The starting design was a 112-residue nanobody set against a largely helical face of its target, a DUF4878 domain-containing protein from Bacteroidales. Nothing was measured experimentally: all structures and binding effects are computational predictions.

Target sequence: MTRPTILTWLLSVCMSISVTTSCGTDTQANKEQSKPLPPLITKEQIKEIYSLYIQKDYAAYADEMLSCDDKPESYKRQIAILLEQHATEHAEEEGNVTGFEVNTIKPQANGQAAEVYLNITYANGNTEEIQLLFIHDGLRWRLR

Starting nanobody: EVQLVESGGGLVQAGGSLRLSCVASGITLKNFIRAWYRQPPGNERDWVATILGSATVYADSVKGRFTVSRDNAKNTLYLQMNSLEPEDTATYYCWDEASDIWGQGTLVTVSS

Modelled complex:
Amino acid sequence: MTRPTILTWLLSVCMSISVTTSCGTDTQANKEQSKPLPPLITKEQIKEIYSLYIQKDYAAYADEMLSCDDKPESYKRQIAILLEQHATEHAEEEGNVTGFEVNTIKPQANGQAAEVYLNITYANGNTEEIQLLFIHDGLRWRLR
Amino acid sequence: EVQLVESGGGLVQAGGSLRLSCVASGITLKNFIRAWYRQPPGNERDWVATILGSATVYADSVKGRFTVSRDNAKNTLYLQMNSLEPEDTATYYCWDEASDIWGQGTLVTVSS
Repeated sequence: MTRPTILTWLLSVCMSISVTTSCGTDTQANKEQSKPLPPLITKEQIKEIYSLYIQKDYAAYADEMLSCDDKPESYKRQIAILLEQHATEHAEEEGNVTGFEVNTIKPQANGQAAEVYLNITYANGNTEEIQLLFIHDGLRWRLR
Repeated sequence: EVQLVESGGGLVQAGGSLRLSCVASGITLKNFIRAWYRQPPGNERDWVATILGSATVYADSVKGRFTVSRDNAKNTLYLQMNSLEPEDTATYYCWDEASDIWGQGTLVTVSS
């Protein structure tokens, strides 16, 4: 079972990162010049976040998801339930995850996003490559 | 290019049913997090339901009345809405979490 691969969002972000954009570019450039680019996400940071899912800490994993920001606690609880149900169904088919490795980290959006590929190994011996997207929110790297 | 297109909205009497569809194109559907949201007239967009694989969760206001399902062969997400109430009047949107892409919406009007 694979996390979705979303190249269209990444392509849209790439097209919108044309720093030479648009009417009012000096104004936009001034806002962006006030903020240094973050360091690229590291393998250690990726492993820290994905390990929450592997350890079945779905509440903590949901806290790392950008889409859960500004949502009521009741919504976040529902997302944790969703993740648990999904992981349980996958484990019935393949067994639990027994290991994972970060393969590739591809910077996107002028360094503010990263497309990450993980190799997942399951208890039944099958392997799978999944894609994750991370976004820097100005303070830290978040799962998208 | 990822694109989501909702359909199936319309005018329905209270107590009635409607089935909404959201067809995705530009991606092969796998285990994506997908959701239904709705925007009542003059109000903010509210979460309705979310699906990942066969796992589903619902907002309290629609539990027991609404059901999300998926047809991967047709790359389509469904929202079956039963026991409709006037408060369900809204424009309904499909959302893909990974791409942060929304459909253009389909209007549901529930009359008393």

Residues are numbered sequentially along each chain, not by an antibody scheme. The binder's CDR2 lay along a target helix, with T50, L52 and V57 gathered around target L82, and A55 against target Q85 and H86. Framework W47 covered target Y75 and Q78. In CDR3, W95 and E97 met target loop residue S67, while D100 paired with target R144.

## L29→K

The substitution L29→K replaced a CDR1 leucine that had no stable contact with the target. Predicted engagement of the target intensified, and the mutant became the parent. The nanobody shifted, and K29 lay against Q131 on a target strand. Lysine's long, polar-tipped side chain may suit this polar neighbour better than leucine did.

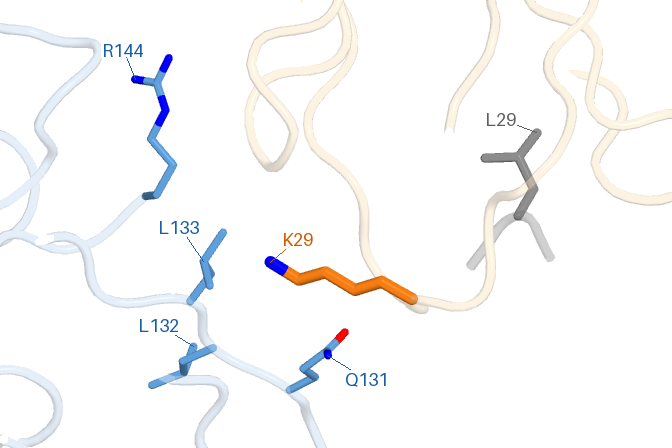
L29→K near target Q131, L132, L133 and R144, with the old binder overlaid on the new pose (old side chain gray, new orange, target residues blue). Only one of the repeated predictions is pictured each time, with dashes for its possible hydrogen bonds; some don't hold up in repeat predictions, and the text doesn't count them.

## D100→N

In CDR3, D100→N neutralised the aspartate that formed a salt bridge with target R144. Modelled recognition of the target was essentially intact, and the parent was kept. N100 still rested on R144 without the salt bridge, suggesting that the charge pair contributed little.

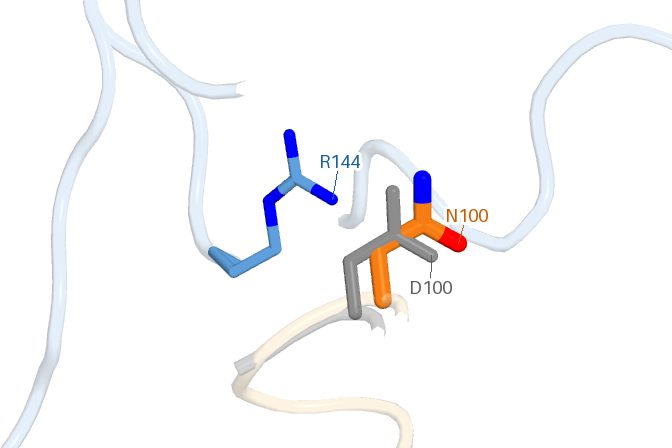
D100→N beside target R144.

## V57→A

V57→A shortened a CDR2 valine that touched target Q78, I81 and L82. The mutant was predicted to underperform the parent by a wide margin. A57 retained only Q78 and the pose moved, giving binder Y58 a backbone hydrogen bond to that glutamine but separating binder E97 from target S67. Lost hydrophobic cover of I81 and L82 was the likely cost.

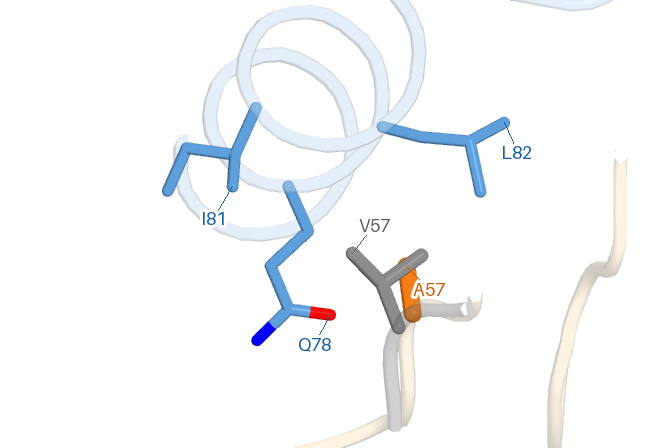
V57→A with target Q78, I81 and L82.

## L52→T

L52→T placed a smaller, polar residue where CDR2 met target L82 and H86. Computed engagement waned sharply. The mutant could not be placed reliably on the target, so its contacts were unknown. Threonine presumably lacked the reach and nonpolar surface to stand in for leucine.

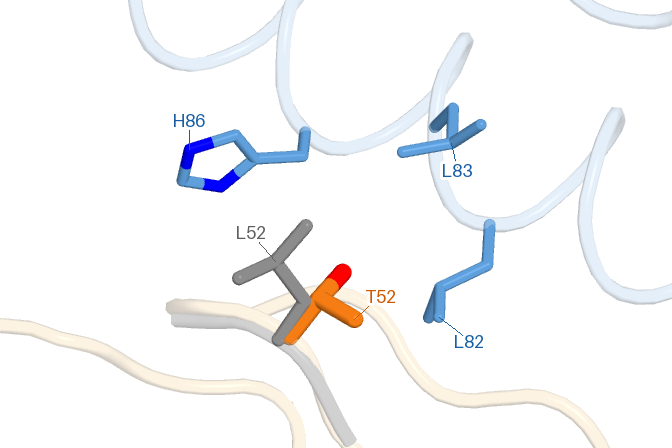
L52→T overlaid on the parent's pose, with target L82, L83 and H86.

## V57→R

V57→R put a long, charged side chain into the valine's site against target Q78, I81 and L82. In this mutant, predicted recognition was far poorer. R57 hydrogen-bonded to Q78 and still touched I81 and L82, so contact alone seemed insufficient. The site probably favoured a compact, nonpolar group.

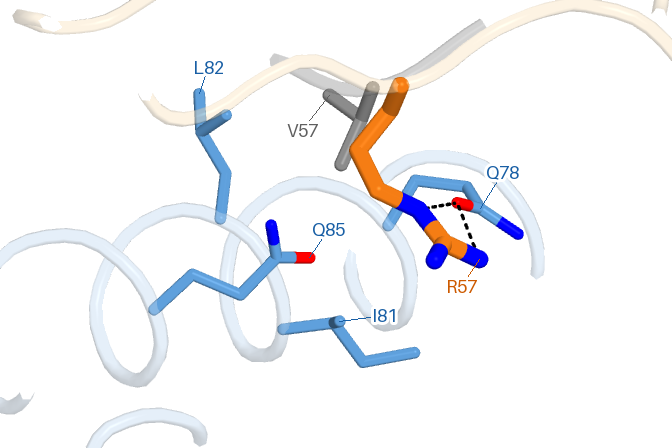
V57→R with target Q78, I81, L82 and Q85.

## N31→F

N31→F enlarged a CDR1 residue that only grazed target H86, E128 and I130. The resulting binder was expected to underperform the parent. F31 settled against H86 and I130, an apparently reasonable fit, and the contacts did not explain the decline.

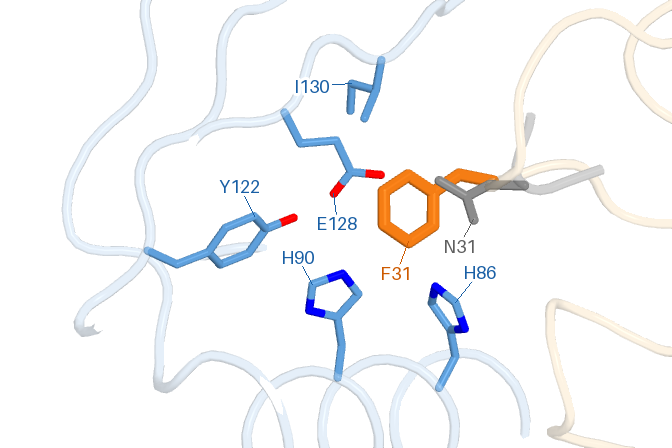
N31→F among target H86, H90, Y122, E128 and I130.

## T56→L

T56→L altered a CDR2 threonine whose backbone hydrogen-bonded to target Q85. Modelled engagement fell steeply. In a shifted pose, L56 lacked that bond and merely brushed target L82, while binder V57 lost target I81. The larger side chain may have disturbed the seating of the loop.

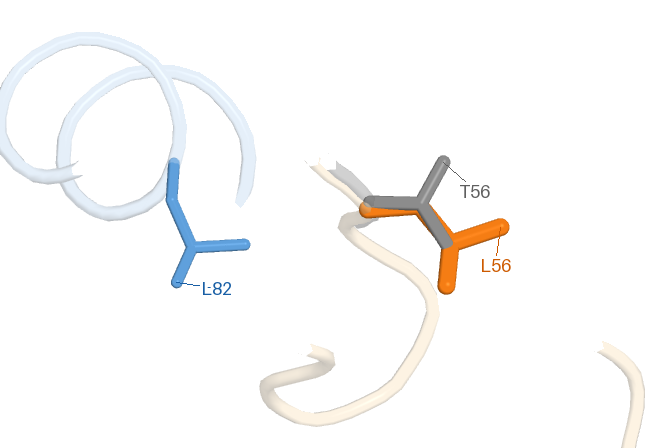
T56→L near target L82, with the old binder overlaid on the new pose.

## T50→K

T50→K introduced a lysine where CDR2 rested on target L82. Recognition was predicted to be much poorer. K50 reached target Y75 and I79 instead, hydrogen-bonding to the tyrosine. The nanobody moved, so that its K30 formed a salt bridge with target E128 and its F32 met target Q131, while its W95 and E97 left target S67. Accommodating a long, charged residue beside hydrophobic ones probably cost more than the new contacts returned.

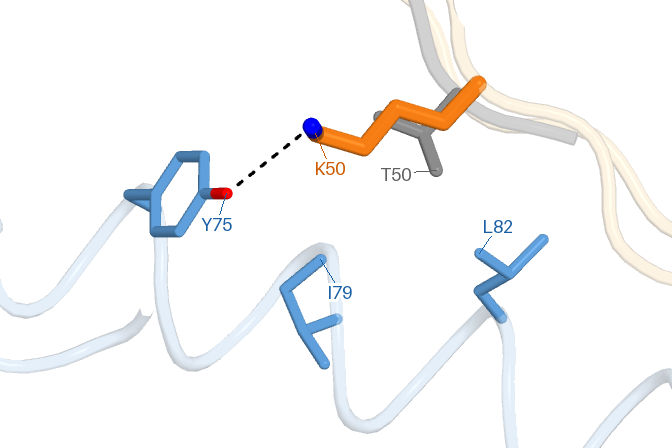
T50→K with target Y75, I79 and L82.

## V57→S

V57→S exchanged the valine contacting target Q78, I81 and L82 for a small, polar residue. In the prediction, this binder fell far short of the parent. S57 hydrogen-bonded to Q78 and kept L82 but lost I81, and the altered pose parted binder W47 from target Y75. As with arginine, a hydrogen bond apparently could not replace valine's nonpolar fit.

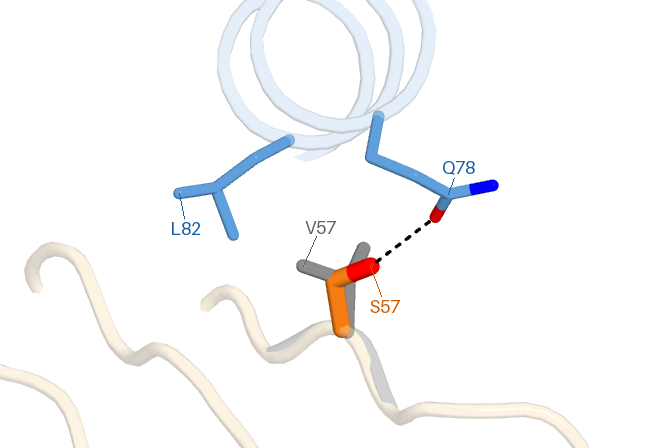
V57→S near target Q78 and L82, with the old binder overlaid on the new pose.

## W95→S

W95→S removed the CDR3 indole ring that lay against target S67. Computed engagement weakened greatly. S95 made no lasting contact, the pose changed, and binder E97 also lost its hold on S67. The tryptophan's bulk may have helped position CDR3 against the target.

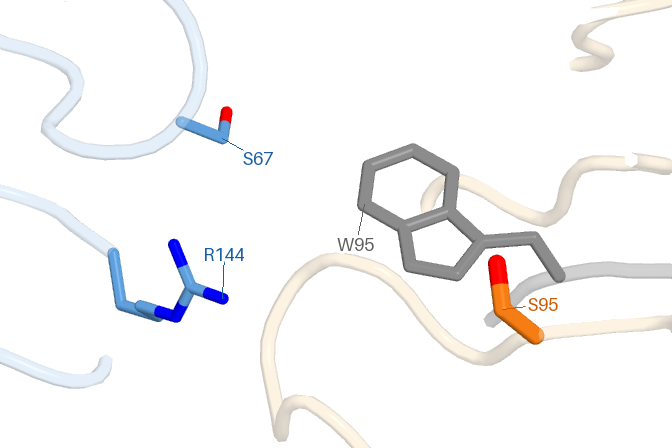
W95→S with target S67 and R144.

## I33→Y

I33→Y put an aromatic ring at a CDR1 position that scarcely reached target M65. Predicted recognition was poorer in this mutant. Y33 contacted target M65, L82 and L83, and binder F32 gained target Q131, but the nanobody shifted and its W95 lost target S67. The rigid, hydroxyl-bearing ring may have fitted this hydrophobic patch awkwardly.

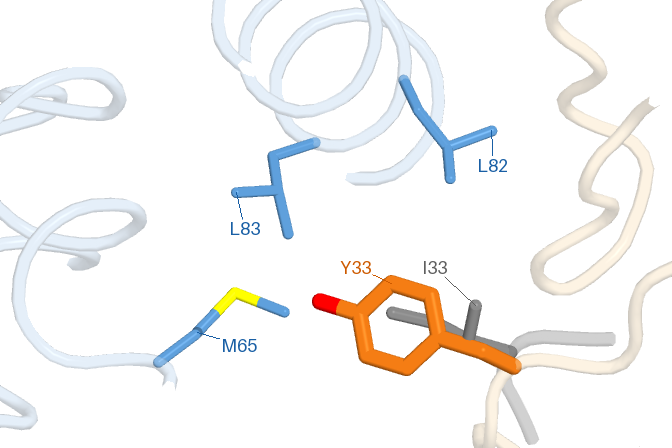
I33→Y with target M65, L82 and L83.

## A55→Q

A55→Q lengthened the CDR2 alanine lying against target Q85 and H86. The mutant was computed to underperform the parent severely. Q55 kept both contacts and hydrogen-bonded to target E89. Binder Y37, T50 and Y58 gained contacts with target K71, I79 and Q78, respectively, whereas binder V57 lost target I81. That loss may have mattered, but the contacts did not readily account for so large a decline.

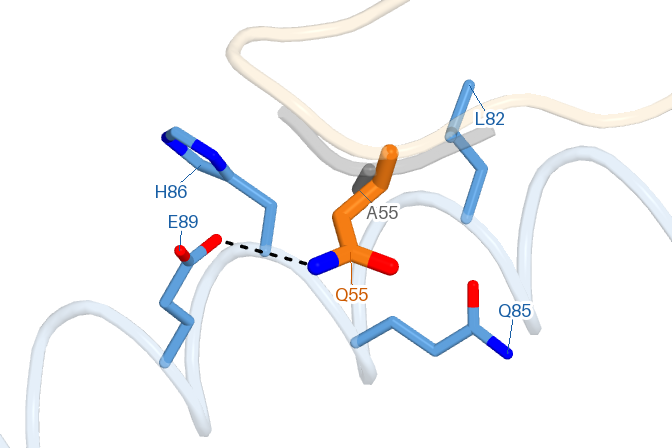
A55→Q with target L82, Q85, H86 and E89.

## I33→M

I33→M replaced the isoleucine at the edge of target M65 with a longer, unbranched residue. Predicted engagement strengthened, and this mutant, which also carried K29, became the parent. M33 nestled against target M65, I79, L82 and L83, and binder F32 gained target L133. Binder E97 moved from target S67 to R144, and binder D100 lost its salt bridge. Flexible, nonpolar methionine probably filled the patch without forcing the displacement seen with tyrosine.

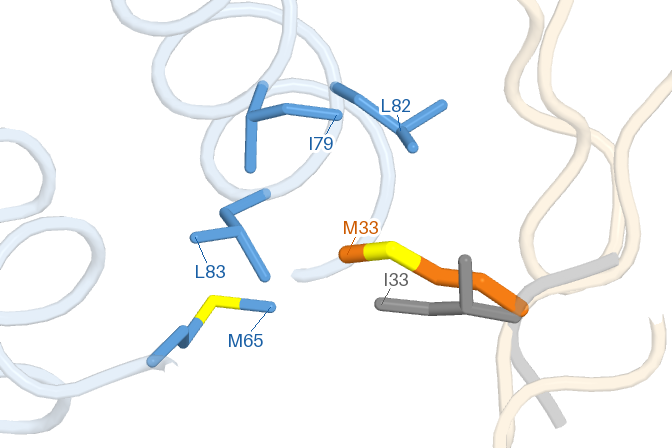
I33→M with target M65, I79, L82 and L83.

## Y58→R

Y58→R changed a CDR2 tyrosine that only skimmed target Q78. Modelled recognition remained about the same, and the parent was retained. R58 was equally marginal to Q78, which probably explained the tolerance of such different chemistry.

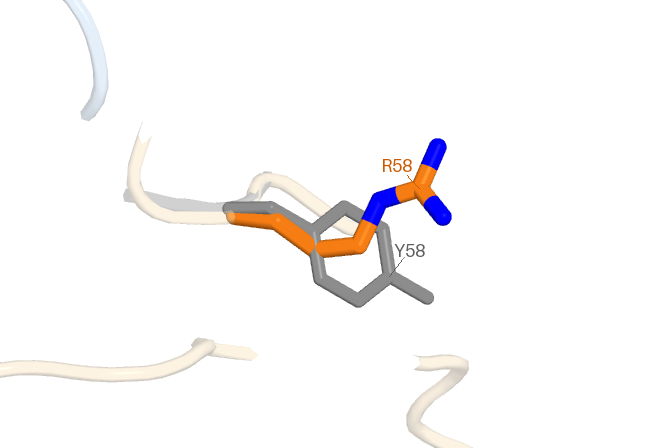
Y58→R, with no target residue near enough to be drawn.

## T56→S

T56→S removed a methyl group from a residue that, in this parent, lightly touched target L82 and Q85. The mutant was predicted to roughly match the parent and was not carried forward. S56 made the same faint contacts. Taken with the leucine mutant, this suggested that a small, polar residue was enough to preserve the loop's seating.

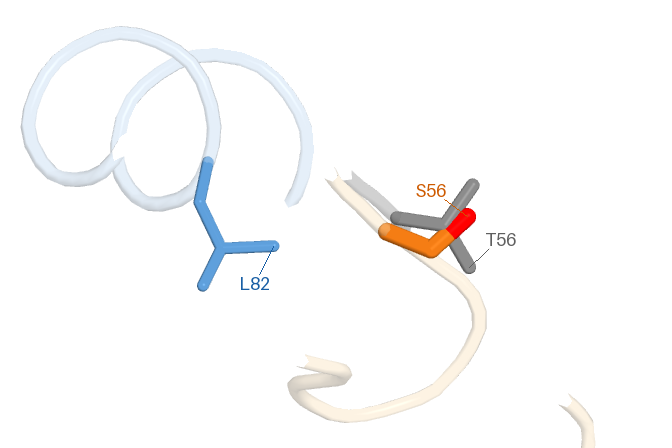
T56→S beside target L82.

## The resulting design

The best design combined L29→K and I33→M. It had a confidently modelled interface and was predicted to bind far better than the starting nanobody.

Final sequence: EVQLVESGGGLVQAGGSLRLSCVASGITKKNFMRAWYRQPPGNERDWVATILGSATVYADSVKGRFTVSRDNAKNTLYLQMNSLEPEDTATYYCWDEASDIWGQGTLVTVSS

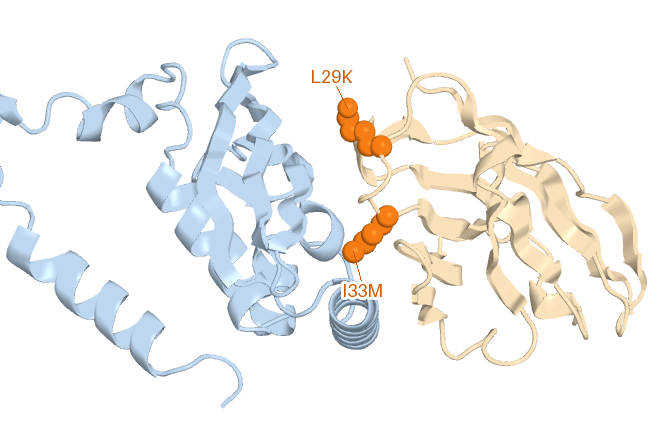
The final complex, with the target pale blue, the binder pale orange and the substituted side chains K29 and M33 as orange spheres.

For this target, the predictions favoured a close, largely nonpolar fit around target L82. On the binder, this meant compact valine at 57, leucine at 52, small residues at 50, 55 and 56, and flexible methionine at 33 extending to target M65, I79 and L83. Around this core, binder K29 and F32 met the target strand at Q131, binder W47 covered target Y75 and Q78, and bulky binder W95 was preferred against target S67. The binder's charge at 100 and ring at 58 appeared dispensable. The predictions disfavoured shrinking the hydrophobic anchors or making them polar, placing long, charged side chains at 50 or 57, enlarging 55 or 56, and adding aromatic rings at 31 or 33, even where such changes brought new contacts.